The starting design is an antibody Fv against the tellurite resistance protein TehB from Pseudomonadota, possibly a single domain of that protein.

Target: MFLQAETIPGLIDNMQRCTKPGGYNLIVAAMNTEDYPCNVGFPFAFKNRELSGYYAGWEQLKYNEDVGELHRTDAQGNRIKLRFATLLARKPA

Starting design: VH: EVQLVESGGGLVQPGGSLRLSCAASGYGADVAQMHWVRQAPGKGLEWVARVFISDGVTSYNQKFKGRFTLSVDNSKNTAYLQMNSLRAEDTAVYYCARLAQFWWGQGTLVTVSS VL: DIQMTQSPSSLSASVGDRVTITCRSSQSIENSNGIALLHWYQQKPGKAPKLLIYTVDNLQSGVPSRFSGSGSGTDFTLTISSLQPEDFATYFCSQVRGTTFTFGQGTKVEIK

Predicted complex (target, then binder):
């Protein structure tokens, strides 16, 4: 996600408001973690468990912070690795 | 930035009723969910209830279910807490909050006393 | 219902002291994905709670680094490494599992 950090709570609120009771949100977003720091200049990246926190009160069917790769490479030509927050949550009915 | 403003607190006799309001305003005021949390004088925080603003779906602390009812006016980004059959132990500051975003209103005092 | 018990209920400390507050839940607050949505708040008289630490150990923006959190399962800790005059306040833990939110009873930190 490449949006400015100050708009993220509003974007998540809007997604939640637009979801019908019993409906789902699926989010995959870049993280900035100690073991995989996000040094690629993204204006926003989630911290550990932060995305899960935005969905407090929802049924969280899936949440992980697995390592993935960007298409970009570092100065040594290696694909840049980050953790990604993946959330599948169901809105209470 | 979102602001949450509680209103409707005051003095009420035991057995009486009172309706509290929580209105969201400012940039991003289309909030997804609102909570009520209360704090009796000198005591801790106690979660009361939560409502999803757009559809009115509620969840209550079982302690209050039946006496307290949440409702919404989605067009005003406002949640209402209807409190009935009030007792002395319901005396507290009642906070409106966005707990998932860690944002709290200033609170409104409800005093239940003869 | 999950109950949250803080220890101690109150303490007296001097500026510069290391302070540790614990929050214990009646059952694990980790969800099926291993996530505990446990938060720490500071509250001063007449004011709403202010977030310090979210999801166990994430320091909120603008909160001094002398505050830290740790724990898992049922046992969680807030630590103030070197107490400052502005830290004399009441501290609460909070959690959510499913649709139910609960708070600890609070720990009052006083000047001694």
């Amino acid at each position: 996600m490449f949006l400015q950090a100050e708009t993220i709570p509003g974007l998540i609120d809007n997604m939640q408001r637009c979801t019908k009771p019993g409906g789902y949100n699926l989010i995959v977003a870049a993280m900035n973690t100690e073991d995989y720091p996000c040094n690629v200049g993204f204006p926003f990246a989630f911290k550990n468990r932060e995305l899960s926190g935005y969905y407090a009160g929802w049924e969280q069917l899936k949440y992980n912070e697995d390592v993935g790769e960007l298409h970009r490479t570092d100065a040594q030509g290696n694909r840049i690795k980050l953790r990604f927050a993946t959330l599948l949550a169901r809105k209470p009915a | 930035e979102v602001q949450l403003v509680e209103s409707g607190g005051g003095l009420v006799q035991p057995g009486g009723s009172l309706r509290l309001s929580c209105a969201a305003s400012g940039y991003g005021a289309d909030v997804a969910q609102m909570h009520w949390v209360r704090q009796a004088p000198g005591k801790g925080l106690e979660w009361v209830a939560r409502v999803f603003i757009s559809d009115g779906v509620t969840s209550y602390n079982q302690k209050f279910k039946g006496r307290f009812t949440l409702s919404v006016d989605n067009s005003k980004n406002t949640a209402y807490l209807q409190m009935n059959s009030l007792r002395a132990e319901d005396t507290a500051v009642y906070y409106c909050a966005r707990l998932a975003q860690f944002w709290w209103g200033q609170g409104t005092l409800v005093t239940v006393s003869s | 219902d999950i109950q949250m018990t803080q220890s101690p209920s109150s303490l007296s400390a001097s500026v510069g002291d290391r302070v540790t507050i614990t929050c214990r839940s009646s059952q694990s607050i980790e969800n099926s994905n291993g996530i505990a949505l446990l938060h720490w708040y500071q509250q001063k008289p007449g004011k709403a709670p202010k977030l310090l630490i979210y999801t166990v150990d994430n320091l909120q923006s603008g909160v001094p680094s002398r505050f830290s959190g740790s724990g898992s399962g049922t046992d969680f800790t807030l630590t103030i490494s070197s107490l400052q005059p502005e830290d004399f306040a009441t501290y609460f833990c909070s959690q959510v599992r499913g649709t139910t939110f609960t708070f600890g009873q609070g720990t009052k930190v006083e000047i001694k």

Residues are numbered sequentially along each chain, with HC marking the heavy chain and LC the light. The HC meets target helix residues D13, Q16 and R17 and reaches across to K91 and P92. The LC covers the target from N48 to A56, along with the strand around Y63. All structures and outcomes here are computed predictions, with no binding measurements behind them.

## LC position 55

What follows from changing T to Q at LC position 55, in CDR-L2? Predicted binding is sharply reduced. Threonine rests against target R49 and hydrogen-bonds with the N48–R49 loop, whereas the glutamine variant has no reliable pose. The longer side chain probably does not fit so close to the target.

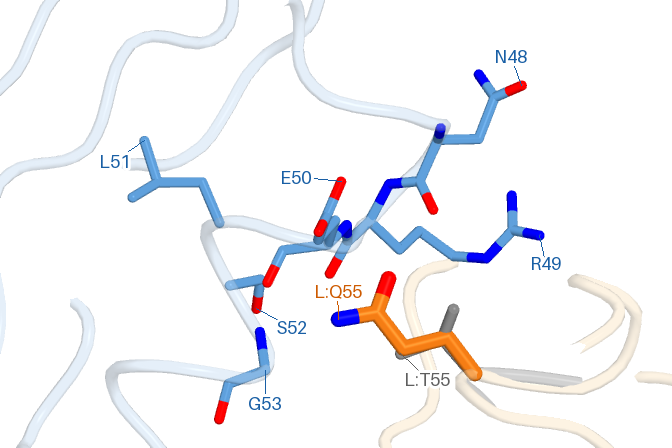
T to Q at LC position 55, overlaid on the earlier pose near target N48 and R49, with the old side chain gray, the new one orange and the target blue. Only one of the repeated predictions is pictured each time, with dashes for its possible hydrogen bonds; the text follows the consensus of the predictions, so the two can differ.

## HC position 53

How does I to E at HC position 53, in CDR-H2, fare? It is predicted to destabilize the complex severely. Isoleucine only grazes target R17, and with glutamate the pose becomes uncertain. So little contact cannot explain the loss, though isoleucine may help support its own loop.

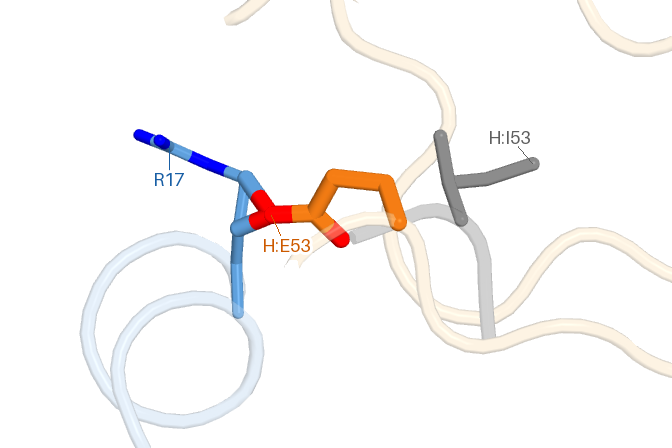
I to E at HC position 53, beside target R17.

## HC position 30

What does D to Q at HC position 30, in CDR-H1, do? Predicted binding is improved, and this variant becomes the current lead. Both side chains lie against target R17, while a distant contact appears between LC T99 and target P92. These small differences leave the cause of the gain unclear.

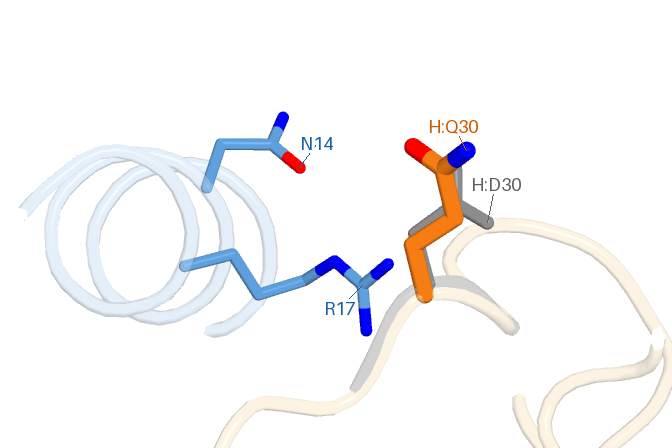
D to Q at HC position 30, with target N14 and R17.

## LC position 37

What happens with L to F at LC position 37, in CDR-L1? The edit is expected to reduce affinity. Leucine touches target S52 and A56, and the ring adds G53 and Q60. However, LC T55 loses its backbone hydrogen bond to target R49, and LC F101 leaves target A56. The extra bulk may push neighboring contacts apart.

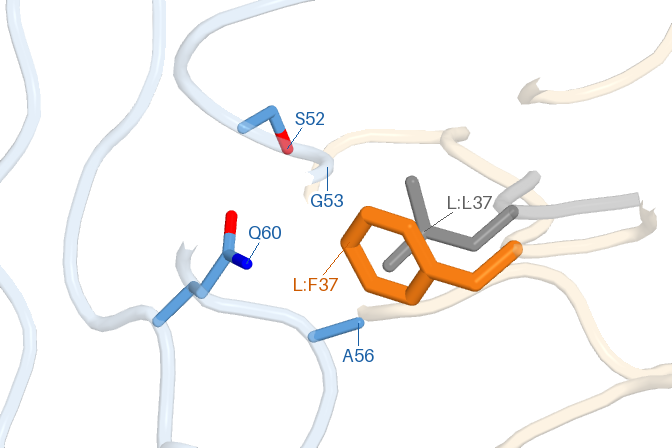
L to F at LC position 37, among target S52, G53, A56 and Q60.

## LC position 55 again

How does T to R at LC position 55 compare with the current lead? The predicted effect is strongly negative. Threonine's close fit against target R49 gives way to an unreliable pose. Repulsion between arginines could contribute, but neutral glutamine also fares badly, making size the likelier shared cause.

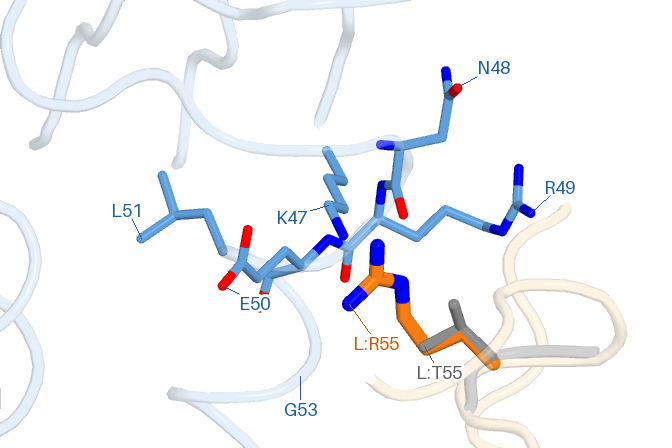
T to R at LC position 55, overlaid on the earlier pose near target K47 through E50.

## HC position 27

What comes of Y to E at HC position 27, in CDR-H1? Predicted binding is reduced. Tyrosine just brushes target T7, and glutamate makes no lasting target contact. That hardly accounts for the decline, which may instead reflect poorer packing within the antibody.

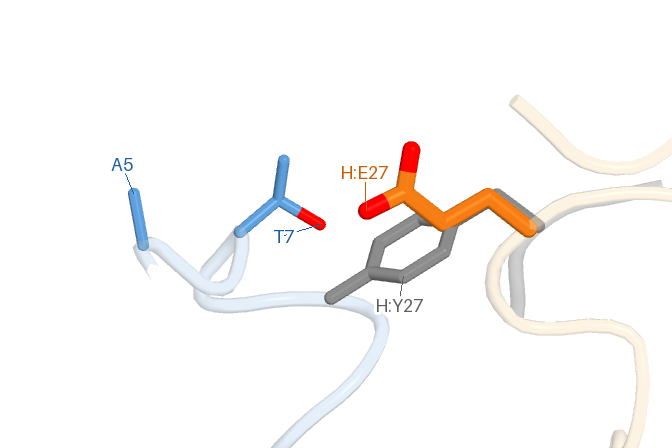
Y to E at HC position 27, near target A5 and T7.

## HC position 101

What is the effect of Q to L at HC position 101, in CDR-H3? It is expected to enhance affinity, and it joins HC Q30 in the current lead. Glutamine lies against target Y54, yet leucine has no consistent target contact. HC A100 also leaves Y54, and LC T99 leaves target P92.

In exchange, HC L99 gains target P9 and I12, and HC Q33 hydrogen-bonds to target Q16. The benefit seems indirect, perhaps a resettling of the loop that brings nonpolar surfaces together.

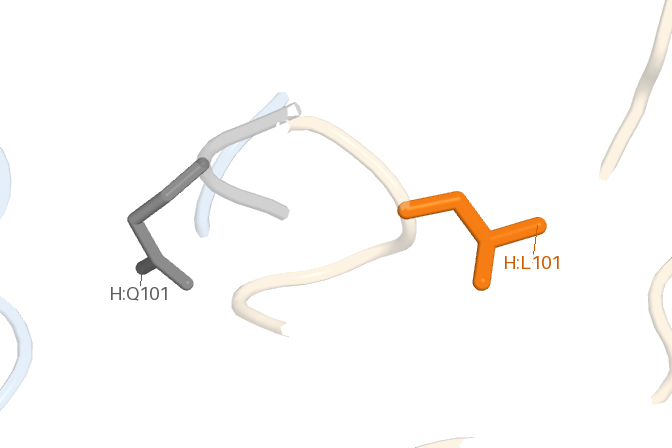
Q to L at HC position 101, with the earlier binder overlaid on the variant's pose and no target residue near enough to draw.

## HC position 99

How does the complex respond to L to R at HC position 99, in CDR-H3? Predicted binding is greatly reduced. Leucine sits against target P9, I12 and Y54. Arginine keeps P9 and Y54 and forms a salt bridge with D13, but gives up I12. Hydrogen bonds from HC A32 to target D13 and from HC Q33 to target Q16 also disappear. A new charge pair apparently cannot repay the disruption around this hydrophobic patch.

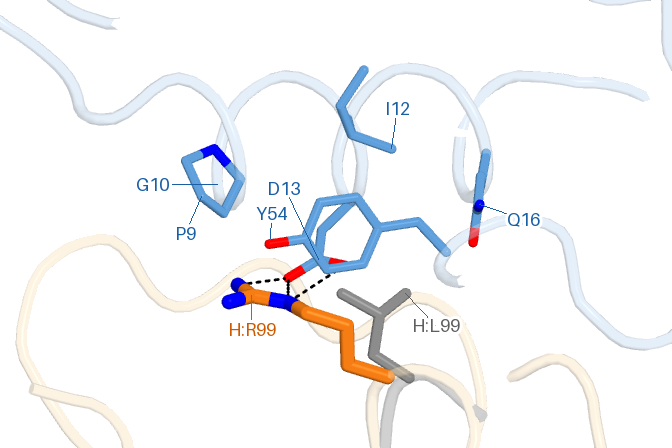
L to R at HC position 99, with target P9, I12, D13 and Y54.

## LC position 57

What does D to E at LC position 57, in CDR-L2, bring? Predicted binding is essentially unchanged, so aspartate stays. Its salt bridge to target R49 is lost with the longer glutamate, as is the backbone hydrogen bond from LC T55 to R49. New contacts with target A56 and P92 may compensate, or the bridge may contribute little.

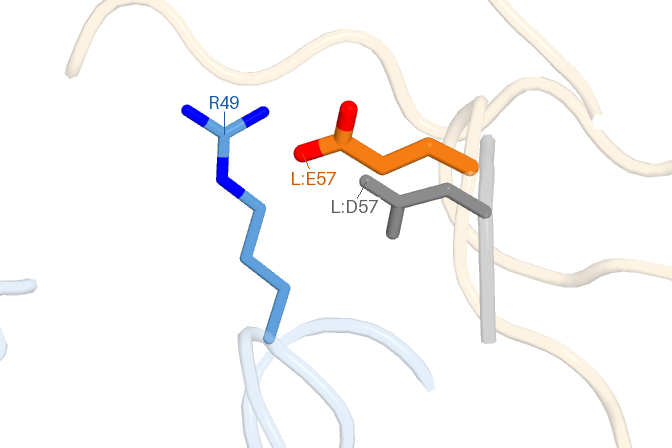
D to E at LC position 57, beside target R49.

## HC position 32

Where does A to V at HC position 32, in CDR-H1, leave the design? The complex is predicted to be greatly destabilized. Alanine nestles against target D13 and Q16, with a backbone hydrogen bond to D13. Valine scarcely reaches D13, and neighboring HC V31 loses its backbone hydrogen bond to target R17. Two added methyl groups seem enough to pry the loop from the helix.

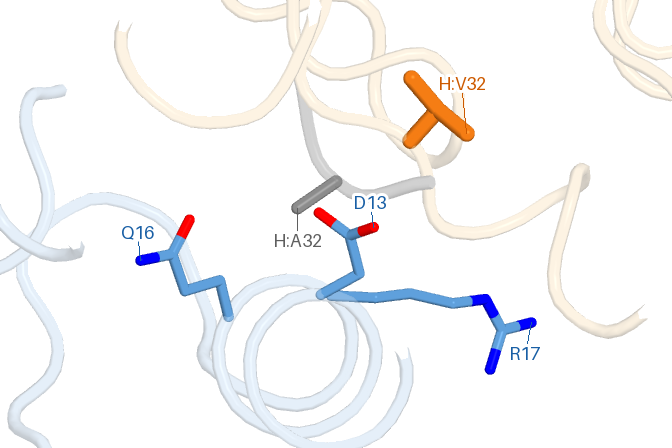
A to V at HC position 32, facing target D13, Q16 and R17.

## HC position 102

What results from F to Y at HC position 102, in CDR-H3? The predicted effect is about neutral, and phenylalanine is retained. It touches target G53 and Y54, while tyrosine keeps only Y54. HC L99 loses target I12, and LC N58 picks up target K47. The shared ring plausibly supplies what matters here.

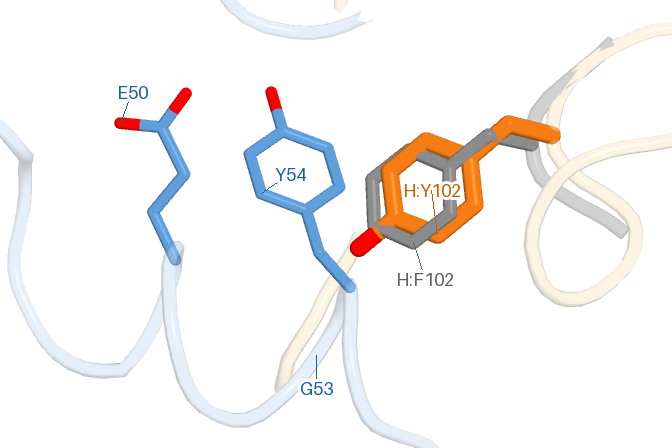
F to Y at HC position 102, with target E50, G53 and Y54.

## HC position 54

How does S to Q at HC position 54, in CDR-H2, turn out? Predicted binding is about the same, and the edit is not kept. Serine lies against target R17 and hydrogen-bonds to its backbone. Glutamine still hydrogen-bonds to R17, which may be why the swap is tolerated.

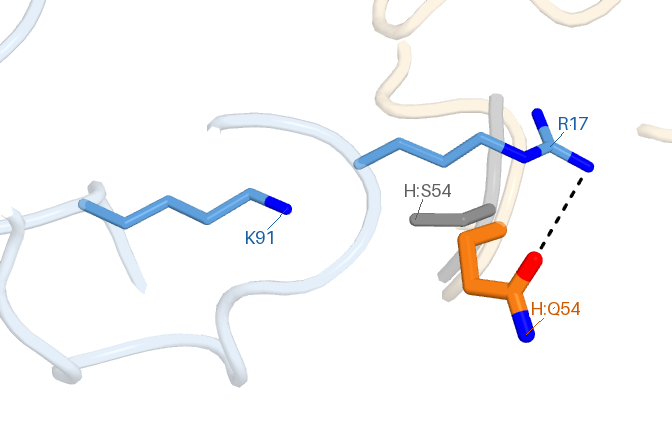
S to Q at HC position 54, near target R17 and K91.

## HC position 27 again

What about Y to F at HC position 27? Predicted binding is effectively unchanged, leaving tyrosine in place. In the current lead it skims target E6, while phenylalanine has no persistent target contact. Together with the glutamate trial, this suggests that the ring is useful and the hydroxyl dispensable.

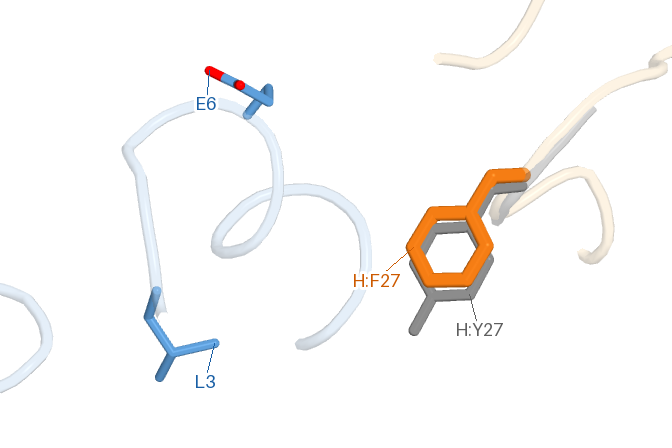
Y to F at HC position 27, near target L3 and E6.

## HC position 30 again

What follows from Q to R at HC position 30? The predicted effect is negligible, so glutamine remains. Arginine still rests against target R17 despite their like charges. Since both residues do better than the original aspartate would suggest, side-chain length may matter more here than charge pairing.

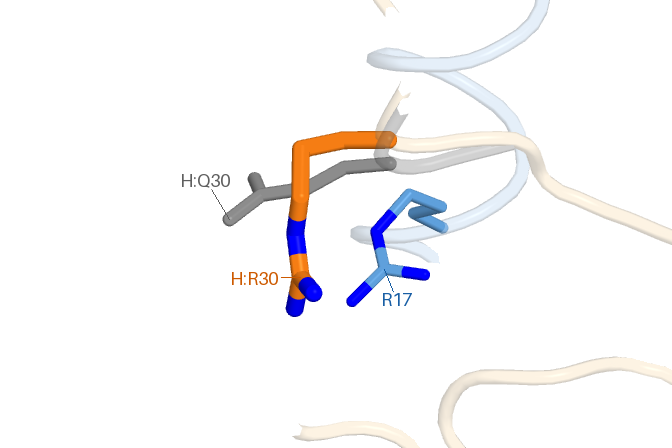
Q to R at HC position 30, beside target R17.

## HC position 32 again

How does A to K at HC position 32 fare? It is expected to reduce affinity drastically. Alanine's snug contact with target D13 and Q16 is replaced by a pose that cannot be trusted. Although lysine could in principle pair with D13, this trial and the valine trial both point to a lack of room.

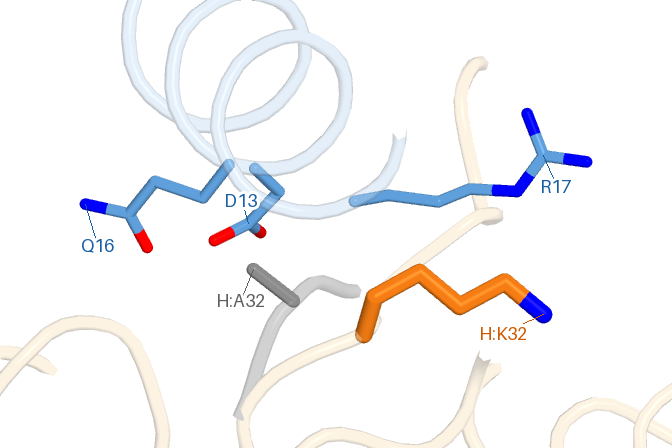
A to K at HC position 32, with target D13, Q16 and R17.

## LC position 33

What does N to S at LC position 33, in CDR-L1, do? Predicted binding is practically unchanged, and asparagine stays. It hydrogen-bonds to the backbone of target Q60 and Y63 and touches K62 and Y63. Serine keeps only the Y63 interactions, which may suffice alongside new contacts elsewhere with target A56 and P92.

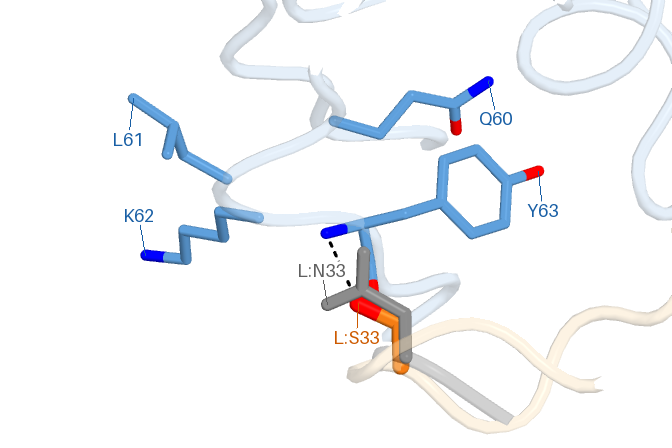
N to S at LC position 33, along target Q60 through Y63.

## What the predictions favor

The best design carries two edits, D to Q at HC position 30 and Q to L at HC position 101. Its predicted binding is greatly improved over the start, and its interface is modelled with confidence.

Final design: VH: EVQLVESGGGLVQPGGSLRLSCAASGYGAQVAQMHWVRQAPGKGLEWVARVFISDGVTSYNQKFKGRFTLSVDNSKNTAYLQMNSLRAEDTAVYYCARLALFWWGQGTLVTVSS VL: DIQMTQSPSSLSASVGDRVTITCRSSQSIENSNGIALLHWYQQKPGKAPKLLIYTVDNLQSGVPSRFSGSGSGTDFTLTISSLQPEDFATYFCSQVRGTTFTFGQGTKVEIK

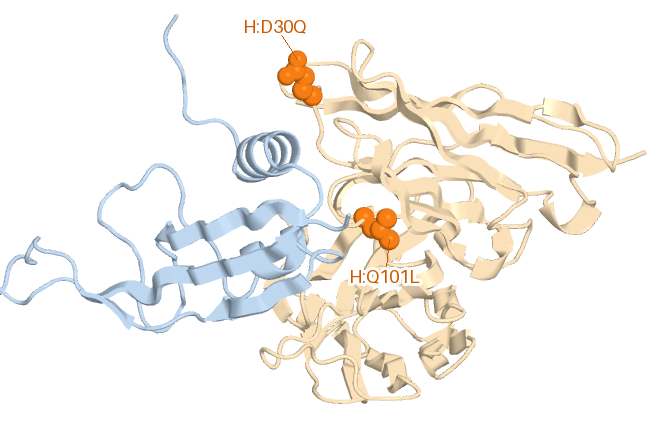
The whole final complex, with the target pale blue, the binder pale orange and the changed side chains as orange spheres.

The predictions favor small side chains where the loops press closest: alanine at HC 32 against target D13 and Q16, and threonine at LC 55 against target R49. They favor leucine at HC 99 on target P9, I12 and Y54, and leucine over phenylalanine at LC 37. Away from steady target contact, they prefer leucine at HC 101, isoleucine at HC 53 and an aromatic ring at HC 27.

There is more latitude at HC 30 (Q or R), HC 54 (S or Q), HC 102 (F or Y), LC 33 (N or S) and LC 57 (D or E). The salt bridges from HC R98 to target D13 and HC D55 to target K91 are present in both the starting and final designs but go untested. The changes to avoid are added bulk at the tight positions and charges in place of hydrophobic residues, even when an opposite charge lies nearby on the target.